Target, a peptidase from Methylophaga: MLFILPCHNLQADEDADRARMLKQRGDILPLEQVIQSAMAVKSGQILETELDEEDGRYIYELEILDDRGQVWELELDASTAELIELESED

Starting antibody Fv: VH: EVQLVQSGAEVKKPGSSVKVSCKASGYDFNKKAISWVRQAPGQGLEWMGVIRIKKGRTNYAQKFQGRVTITADESTSTAYMELSSLRSEDTAVYYCARSKYSRAHKIGYWGQGTLVTVSS VL: NFMLTQPHSVSESPGKTVTISCTRSSGSIGSSYVQWYQQRPGSAPTTVIYENKKRPSGVPDRFSGSIDSSSNSASLTISGLKTEDEADYYCQSSDSSKKVIVFGGGTKLTVL

Backbone model:
């Protein structure tokens, strides 16, 4: 099957591909496991997830909407699922 | 690689305002935060405030609350700090510095500094 | 909020070790991470220690950081002193909300 991808659209998938590769290498945990750890801290609906890197450390940044309508920002270590930071958005 | 390049030195009169720019390159601007720190001649570092770029959310030191405004323009990857009602004790070098988005207290890469002189 | 108190100056000979203290006035030193910055004359600060004891890439291992809960302080230790280490050093932390940043007053290190 022939599939032609526009070059300018390929950048939109690069972050997901990087996360998949890092998980396959064992450098980070599966996102679902990180989400479970995050929801044990703040239960609710996941609004956003992002994978970030700082000095060789991988960090998942999450936004969670709780059942009272408050949005929380969490950082978890992507390799251990340990909470690094918790902050309300107001 | 990561660079923060600030606008040039300024001389201001008391009671006026100054707006210093900080152009970022070498990283995804909206995924980080920018702090502003000043240093009066012969004095130490004094934190003024931070902007978390993606959400546009700011936090200011109490000392500057009401006089400082920190903004950003994602299209030009540029942060700005405006300080109003200037006095002679506002004479300082003003630095921008990149910090972690969620951990804005972790200040990393620094700009070259902008000297602002306030004199009659 | 709290203050971070550093000695105004320290001096030591090349090849020796110096320790610069950073004492927190209220609340626990361990409640937030401590960073250390080096500033040479006429230059912007650069990070030498972050998250209490971690070194950025390019910072030599003779720079180390530590926390002492009993004295409610952080310390920057520089071993094998070199003349290029002559600079001002600042500790930095945040309050428990992590929305406000506090710098120490700075320490001038002279290498004689």
């Amino acid at each position: 099957m022939l599939f032609i991808l526009p070059c300018h659209n390929l950048q939109a998938d690069e972050d997901a591909d990087r996360a998949r590769m890092l998980k396959q290498r064992g450098d980070i945990l599966p996102l679902e496991q990180v989400i479970q750890s995050a929801m044990a801290v703040k239960s609710g609906q996941i609004l956003e997830t992002e994978l970030d890197e700082e000095d060789g450390r991988y960090i998942y940044e999450l936004e969670i909407l709780d059942d009272r309508g408050q949005v929380w920002e969490l950082e978890l270590d992507a390799s251990t699922a340990e909470l690094i930071e918790l902050e309300s958005e107001d | 690689e990561v660079q923060l390049v600030q606008s040039g030195a300024e001389v201001k009169k008391p009671g006026s305002s100054v707006k210093v720019s900080c152009k970022a390159s070498g990283y995804d601007f909206n995924k980080k935060a920018i702090s502003w720190v000043r240093q009066a001649p012969g004095q130490g570092l004094e934190w003024m405030g931070v902007i978390r770029i993606k959400k546009g959310r700011t936090n200011y030191a109490q000392k500057f609350q009401g006089r400082v405004t920190i903004t950003a323009d994602e299209s030009t990857s540029t942060a700005y700090m405006e300080l109003s009602s200037l006095r002679s004790e506002d004479t300082a070098v003003y630095y921008c510095a990149r910090s972690k988005y969620s951990r804005a207290h972790k200040i990393g890469y620094w700009g070259q500094g902008t000297l602002v002189t306030v004199s009659s | 909020n709290f203050m971070l108190t550093q000695p105004h100056s320290v001096s030591e000979s090349p090849g020796k070790t110096v320790t610069i203290s950073c004492t927190r006035s209220s609340g626990s030193i361990g409640s937030s991470y401590v960073q250390w910055y080096q500033q040479r004359p006429g230059s912007a600060p650069t990070t030498v220690i972050y998250e209490n004891k971690k070194r950025p890439s390019g910072v030599p291992d003779r720079f180390s950081g530590s926390i002492d809960s009993s004295s409610n302080s952080a310390s920057l230790t520089i071993s094998g002193l070199k003349t290029e280490d002559e600079a001002d050093y600042y500790c930095q932390s945040s309050d428990s909300s992590k929305k406000v940043i506090v710098f120490g007053g700075g320490t001038k290190l002279t290498v004689l």

The site is a strongly acidic surface formed mostly by strands, including target E48, E50, D52, E54, E61, E63, E73, E75, E85 and E87. Target R57 supplies a positive charge, and target I59 and I84 offer nonpolar surface. The antibody meets the site largely with lysines and arginines.

Binder residues are marked heavy or light, and numbering runs sequentially along each chain instead of following an antibody scheme. Every structure and binding effect here is a prediction model's estimate, plausible perhaps, but not measured. Each mutant is built on and compared with the reference, the best design so far.

## Mutant 1

Problem: How do heavy R57K in CDR-H2 and heavy Y101A and R103S in CDR-H3 affect the starting design?

Solution: The mutant is more likely to bind, by the model, and becomes the reference. Heavy R103 pairs with target E54 and E75 but lies near the like-charged target R57. Serine avoids that repulsion and hydrogen-bonds to target E75, while heavy K106 switches from target E54 to E75 and E85. This rearrangement may outweigh the salt bridge that heavy position 57 loses with target E73. Heavy position 101 makes little contact either way.

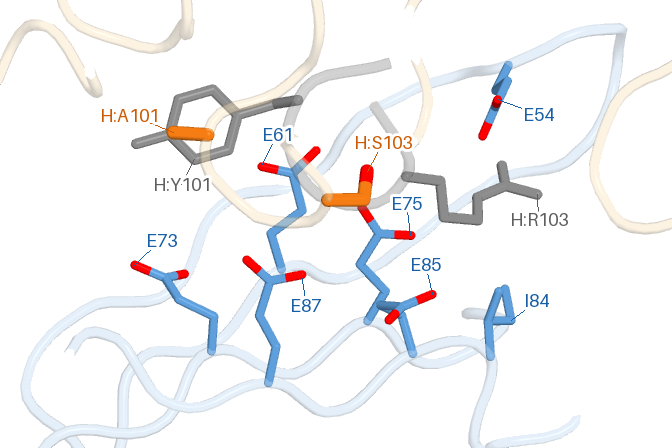
Heavy R103S and Y101A near target E54, E75 and E85, with old side chains gray, new ones orange and target residues blue. These views use one predicted model apiece and draw its polar contacts as dashes; a bond that most other predictions lack is treated as absent in the text.

## Mutant 2

Problem: What follows when two lysines become arginines, heavy K57R and, in CDR-L3, light K98R?

Solution: Binding is predicted to be less likely, and the reference stays. Light K98 forms a salt bridge with target E85, hydrogen-bonds to the target L86 backbone and rests against target E87, whereas heavy K57 hardly reaches the target. Arginine's broader tip may fit the light-chain niche poorly, but the mutant has no reliable pose to confirm this.

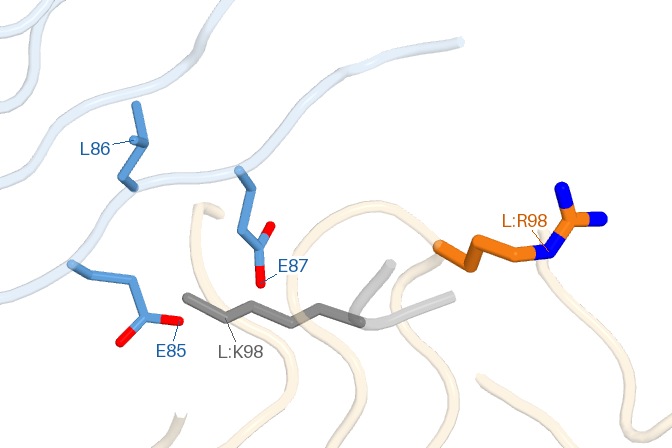
Light K98R beside target E85, L86 and E87.

## Mutant 3

Problem: How does the reference respond to heavy R52N in CDR-H2, light Y50F in the framework and light K99M in CDR-L3?

Solution: The model rates this mutant less likely to bind and cannot place it with confidence. Each substitution removes a group in use: heavy R52 pairs with target E87, light Y50 hydrogen-bonds to target D55, and light K99 reaches the backbone of target S88 and D90. Any of these losses could contribute.

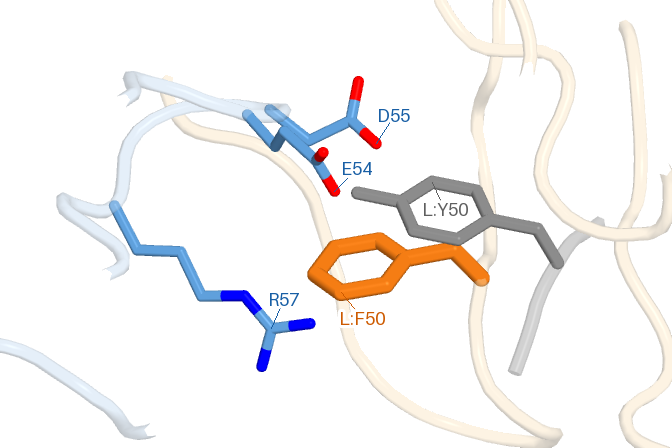
Light Y50F with target E54, D55 and R57.

## Mutant 4

Problem: What is the effect of heavy K31I in CDR-H1 with heavy K106H in CDR-H3?

Solution: The pair is far less likely to bind, by the model. In the reference, heavy K31 pairs with target E50, and heavy K106 with target E75 and E85. Neither isoleucine nor a mostly neutral histidine replaces that charge, a plausible cause, although the new contacts are uncertain.

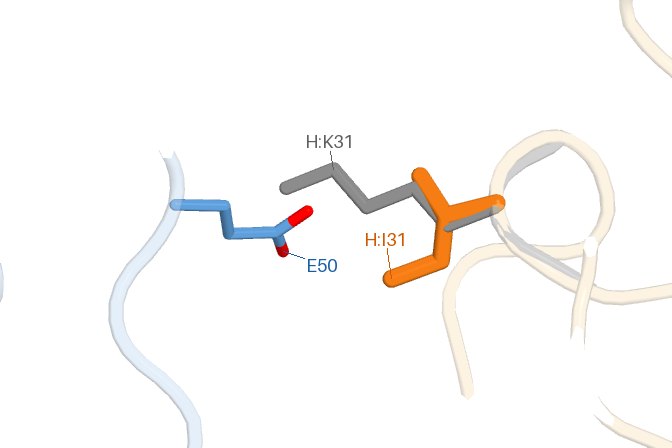
Heavy K31I near target E50, laid onto the reference pose.

## Mutant 5

Problem: What if heavy K31I comes with heavy S102D in CDR-H3?

Solution: The predicted chance of binding falls steeply, and no dependable pose emerges. Heavy S102 sits against target E61 and E75 and hydrogen-bonds to the latter, so aspartate would put a negative charge beside two others. Heavy K31I again removes the charge facing target E50, but it never appears alone, so its share is unknown.

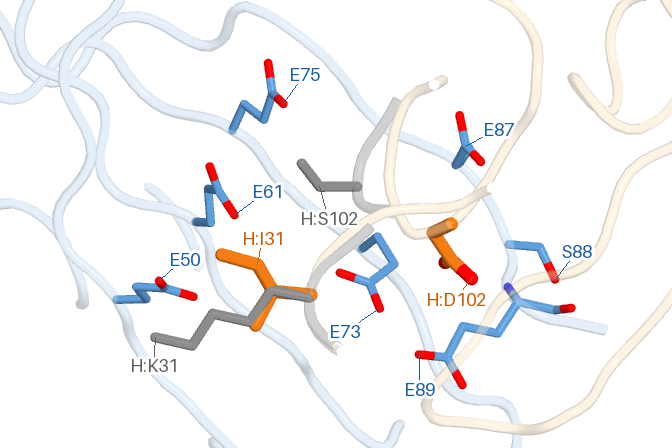
Heavy S102D and K31I laid onto the reference pose, with target E50, E61 and E75.

## Mutant 6

Problem: How do light E51R and S57P, both in CDR-L2, fare?

Solution: They make binding far less likely in the model. Light E51 lies near the acidic target E54 but forms a salt bridge with target R57, so reversing its charge probably turns that attraction into repulsion. Light S57 only brushes target D55, though proline could distort the loop. Neither idea can be checked without a trustworthy pose.

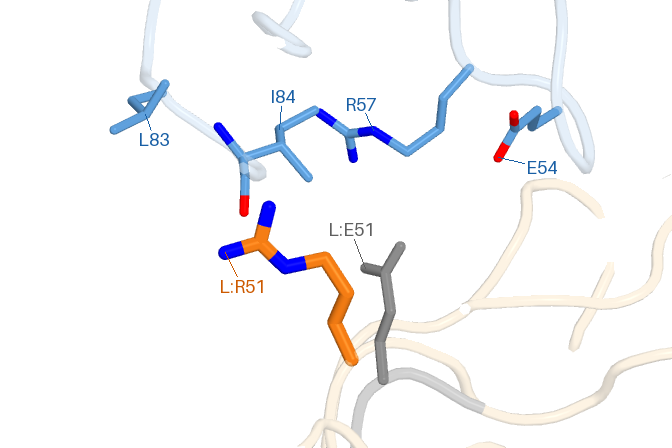
Light E51R near target E54 and R57.

## Mutant 7

Problem: What comes of combining heavy S102E and A104K in CDR-H3 with light Y50R?

Solution: This combination is less likely to bind, by the model. Heavy K104 gains a salt bridge with target E87, and light R50 replaces a hydrogen bond with bridges to target E54 and D55. However, heavy E102 presses against the like-charged target E61, heavy K31 loses its bridge to target E50, and heavy R52 shifts from target E87 to E73. The costs apparently exceed the gains.

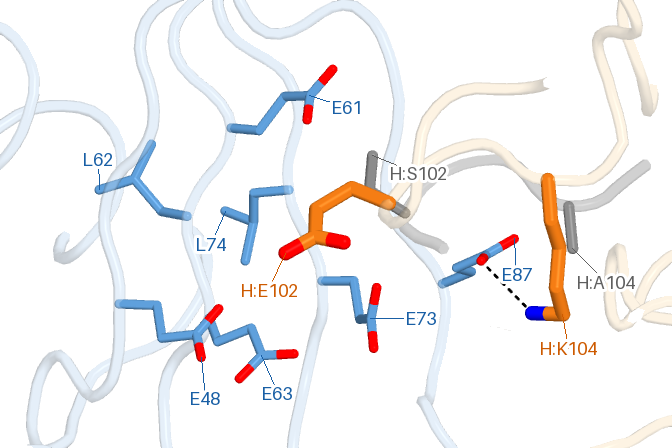
Heavy S102E and A104K with target E61, E73 and E87.

## Mutant 8

Problem: Where do heavy K54I in CDR-H2 and light K98N leave the design?

Solution: The model finds it far less likely to bind and settles on no firm pose. Heavy K54 pairs with target E48 in the reference, and light K98 with target E85. Neutral replacements cannot keep these salt bridges, and the shorter asparagine may also miss the target L86 backbone.

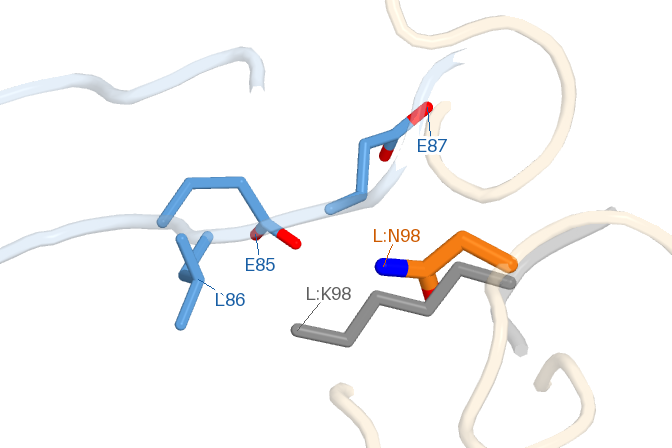
Light K98N laid onto the reference pose beside target E85, L86 and E87.

## Mutant 9

Problem: What happens when heavy A101Y restores the starting tyrosine alongside light Y33F in CDR-L1?

Solution: Binding becomes more likely, by the model, and both substitutions enter the reference. Heavy Y101 lies against target E73, whereas alanine makes little contact. Light position 33 exchanges a hydrogen bond to the target I84 backbone for packing against target I84 and E85. Light Y50 and S57 also gain contacts with target E54 and D55, respectively. Closer packing may explain the gain, but neither substitution is isolated.

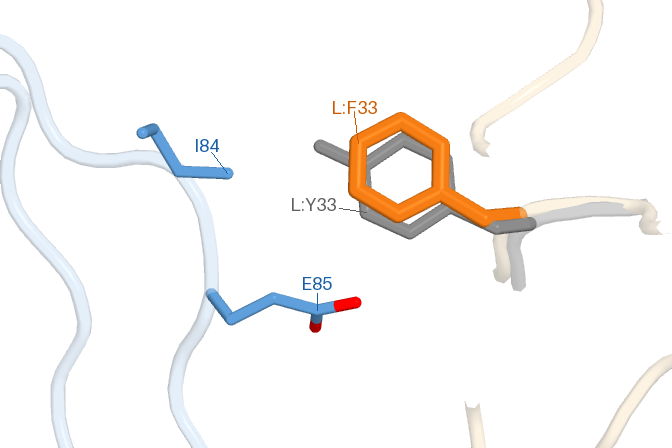
Light Y33F beside target I84 and E85.

## Mutant 10

Problem: How does heavy S103D perform with light P56V in CDR-L2?

Solution: The mutant is predicted to be far less likely to bind, and its pose is unresolved. Heavy S103 hydrogen-bonds to target E75 and touches target E85, both of which would probably repel aspartate. Light P56 only grazes target D55, although replacing it might alter the loop's shape.

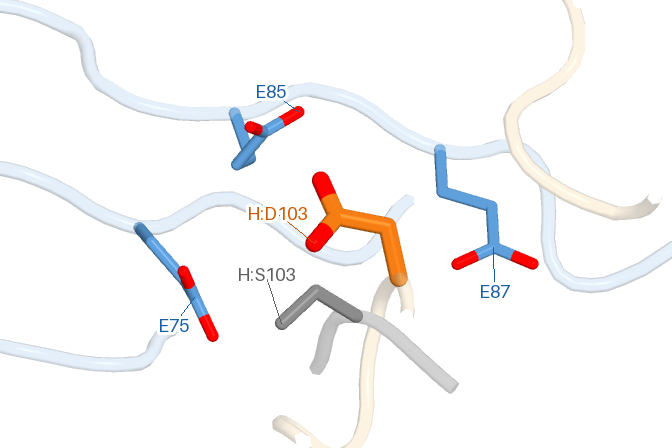
Heavy S103D with target E75, E85 and E87.

## Mutant 11

Problem: What do heavy K55Y in CDR-H2 and light Y50F do together?

Solution: They lower the modelled likelihood of binding. Heavy K55 forms salt bridges with target E63 and E89, which tyrosine scarcely contacts. Light F50 lacks the hydroxyl that bonds to target D55 and loses most of its packing too. A new bridge from heavy K100 to target E61 seems insufficient compensation.

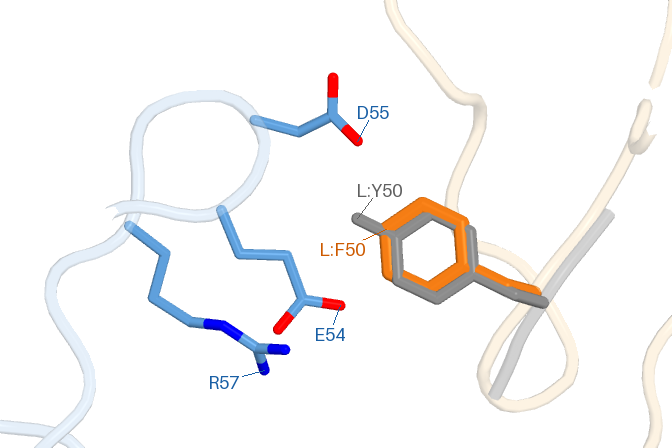
Light Y50F near target E54, D55 and R57.

## Mutant 12

Problem: How do heavy K57H and S102Y compare with the reference?

Solution: The mutant is about as likely to bind, by the model, so the reference stays. Heavy H57 keeps the contact with target E89. Heavy Y102 spreads across target E61, L62, E63 and E73, trading serine's hydrogen bonds to target E61 and E75 for one to target E63, while heavy Y101 leaves target E73. The exchanges appear to cancel.

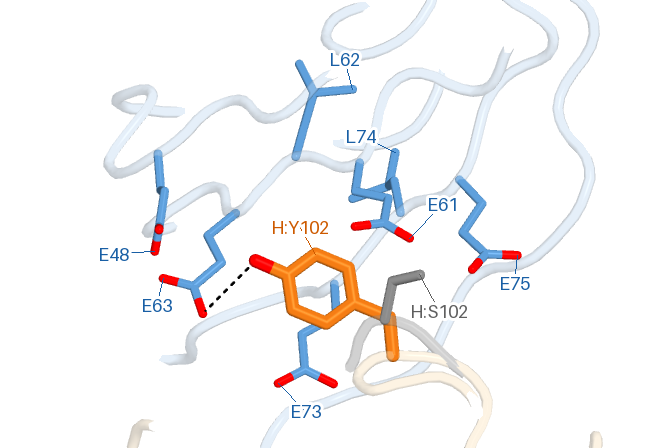
Heavy S102Y with target E61, L62, E63 and E73.

## Mutant 13

Problem: What results from heavy K31R with heavy K57R?

Solution: The predicted chance of binding is essentially unchanged, and neither substitution is kept. Heavy R31 still touches target E50 but lacks lysine's bridges to target D15 and E50, while heavy R57 adds bridges to target E89 and D90. Tolerance of heavy K57R here hints that light K98R is the liability in mutant 2, though the backgrounds differ.

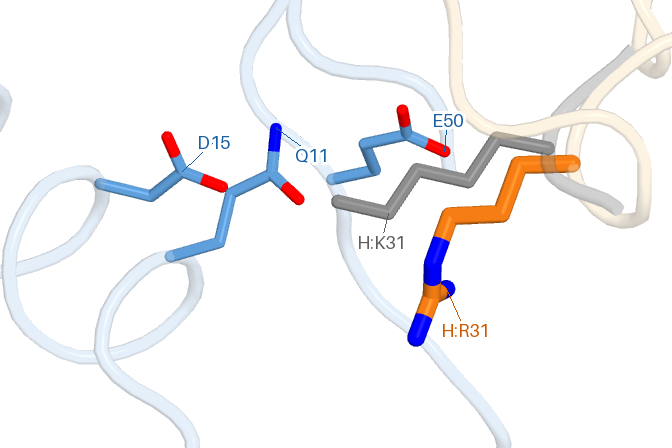
Heavy K31R near target Q11, D15 and E50.

## Mutant 14

Problem: What is the effect of heavy R52K with heavy K100L in CDR-H3?

Solution: The model judges this mutant more likely to bind, making it the reference. Heavy K52 pairs with target E73 as well as E87, arginine's partner. Heavy L100 gives up lysine's bridges to target E54 and E75 and makes little contact, but heavy K32 and R98 now pair with target E54, and heavy K54 with target E50. The benefit may come from these redistributed charge pairs, since leucine adds little packing.

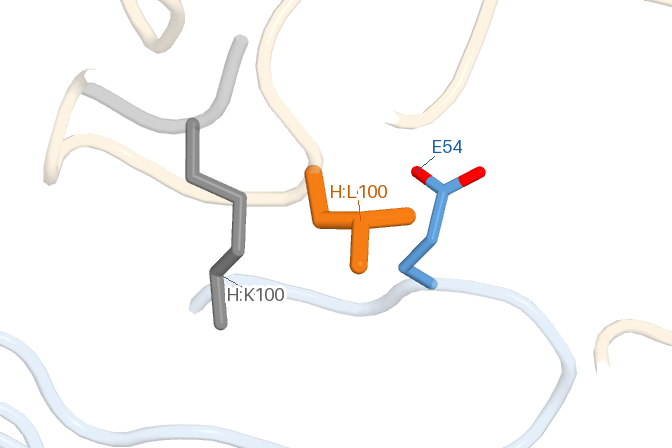
Heavy K100L near target E54, with the previous binder laid onto the new pose.

## Mutant 15

Problem: How do heavy K32E in CDR-H1 and heavy H105W in CDR-H3 fare?

Solution: Binding is far less likely, by the model, which offers no reliable pose. Heavy K32 bridges target D52 and E54, so glutamate would face two like charges. Tryptophan may also be too bulky to preserve the hydrogen bond and packing between heavy H105 and target E85.

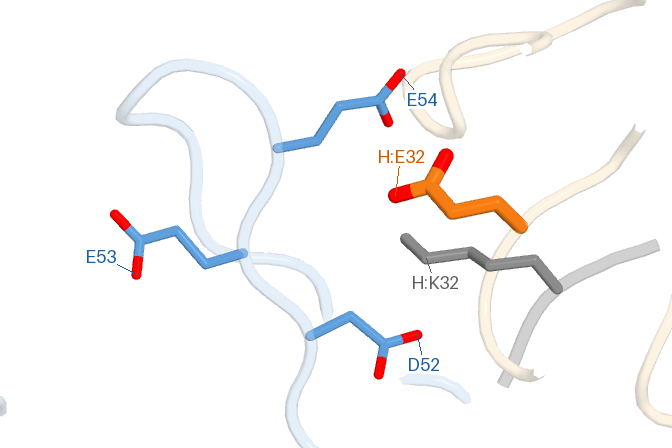
Heavy K32E beside target D52, E53 and E54.

## Mutant 16

Problem: What follows from heavy K32R and Y101R?

Solution: The computed likelihood of binding drops. Heavy R101 keeps tyrosine's contact with target I59 and adds bridges to target E54 and E75. Yet heavy R32 retains only its bridge to target D52, heavy R98 loses target E54, and heavy K54 loses target E50. The added arginine may largely displace existing partners of the same acids.

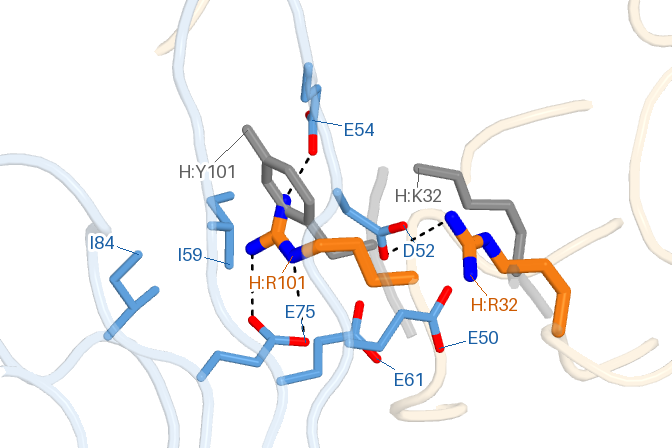
Heavy Y101R and K32R with target D52, E54, I59 and E75.

## Mutant 17

Problem: What happens when heavy H105R and K106N shift a positive charge along CDR-H3?

Solution: The design is less likely to bind, according to the model. Heavy R105 takes over the bridges from heavy K106 to target E75 and E85, but heavy N106 makes no lasting contact, and light F33 no longer rests on target E85. One engaged side chain seems a poor replacement for two.

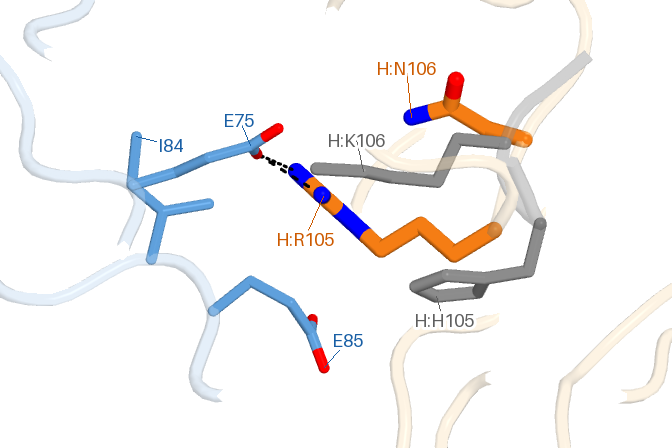
Heavy H105R and K106N near target E75, I84 and E85.

## Mutant 18

Problem: How does heavy S103G with light K99R compare with the reference?

Solution: By the model it is less likely to bind, so the reference stays. Heavy S103 hydrogen-bonds to target E87 and, through its backbone, to target E75. Glycine keeps neither bond, perhaps because it both lacks the hydroxyl and loosens the loop. Light R99 preserves the bond to the target S88 backbone, which points tentatively to glycine as the cause.

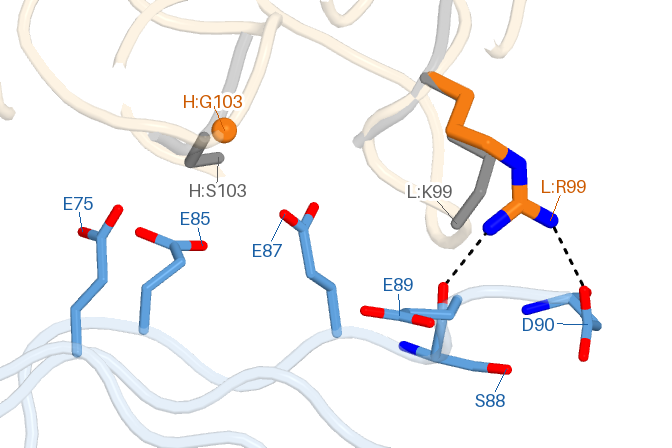
Light K99R and heavy S103G with target E75, E87 and S88.

## What the target favors

The best design is mutant 14: VH: EVQLVQSGAEVKKPGSSVKVSCKASGYDFNKKAISWVRQAPGQGLEWMGVIKIKKGKTNYAQKFQGRVTITADESTSTAYMELSSLRSEDTAVYYCARSLYSSAHKIGYWGQGTLVTVSS VL: NFMLTQPHSVSESPGKTVTISCTRSSGSIGSSFVQWYQQRPGSAPTTVIYENKKRPSGVPDRFSGSIDSSSNSASLTISGLKTEDEADYYCQSSDSSKKVIVFGGGTKLTVL

It differs from the start by heavy R52K, R57K, K100L and R103S and light Y33F. By the model it is far more likely to bind than the start, and its interface is predicted with confidence.

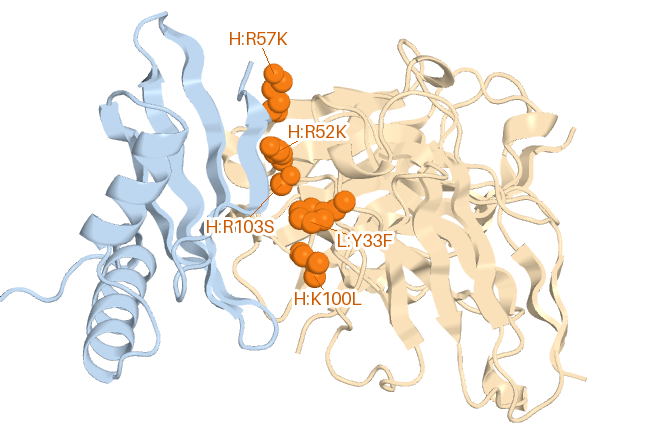
The final complex, with the target pale blue, the binder pale orange and side chains that differ from the start as orange spheres.

The predictions favor positive side chains spread across the target's acids. Heavy K32 pairs with target D52 and E54, heavy K52 with target E73 and E87, heavy K54 with target E48 and E50, heavy K55 with target E63 and E89, and heavy K106 with target E75 and E85. Heavy R98 and light K98 add bridges to target E54 and E85, respectively, and heavy K31 lies against target E50. Opposite target R57, the favored residue is acidic, light E51.

Between these charges, the model favors hydrogen bonding from heavy S102, S103 and H105, although tyrosine appears tolerated at heavy position 102. Aromatic rings supply packing: heavy Y101 against target E54 and I59, heavy Y109 against target E54, and light F33 against target I84 and E85.

The predictions argue against acids at heavy positions 32, 102 and 103, reversing the charge of light E51, replacing light Y50, and neutralizing the lysines just named. More positive charge is not automatically favored, since heavy R103 and K100 both disappear in improved mutants in which other basic residues take up acidic partners. Because the substitutions come in groups, each single-position preference remains an inference.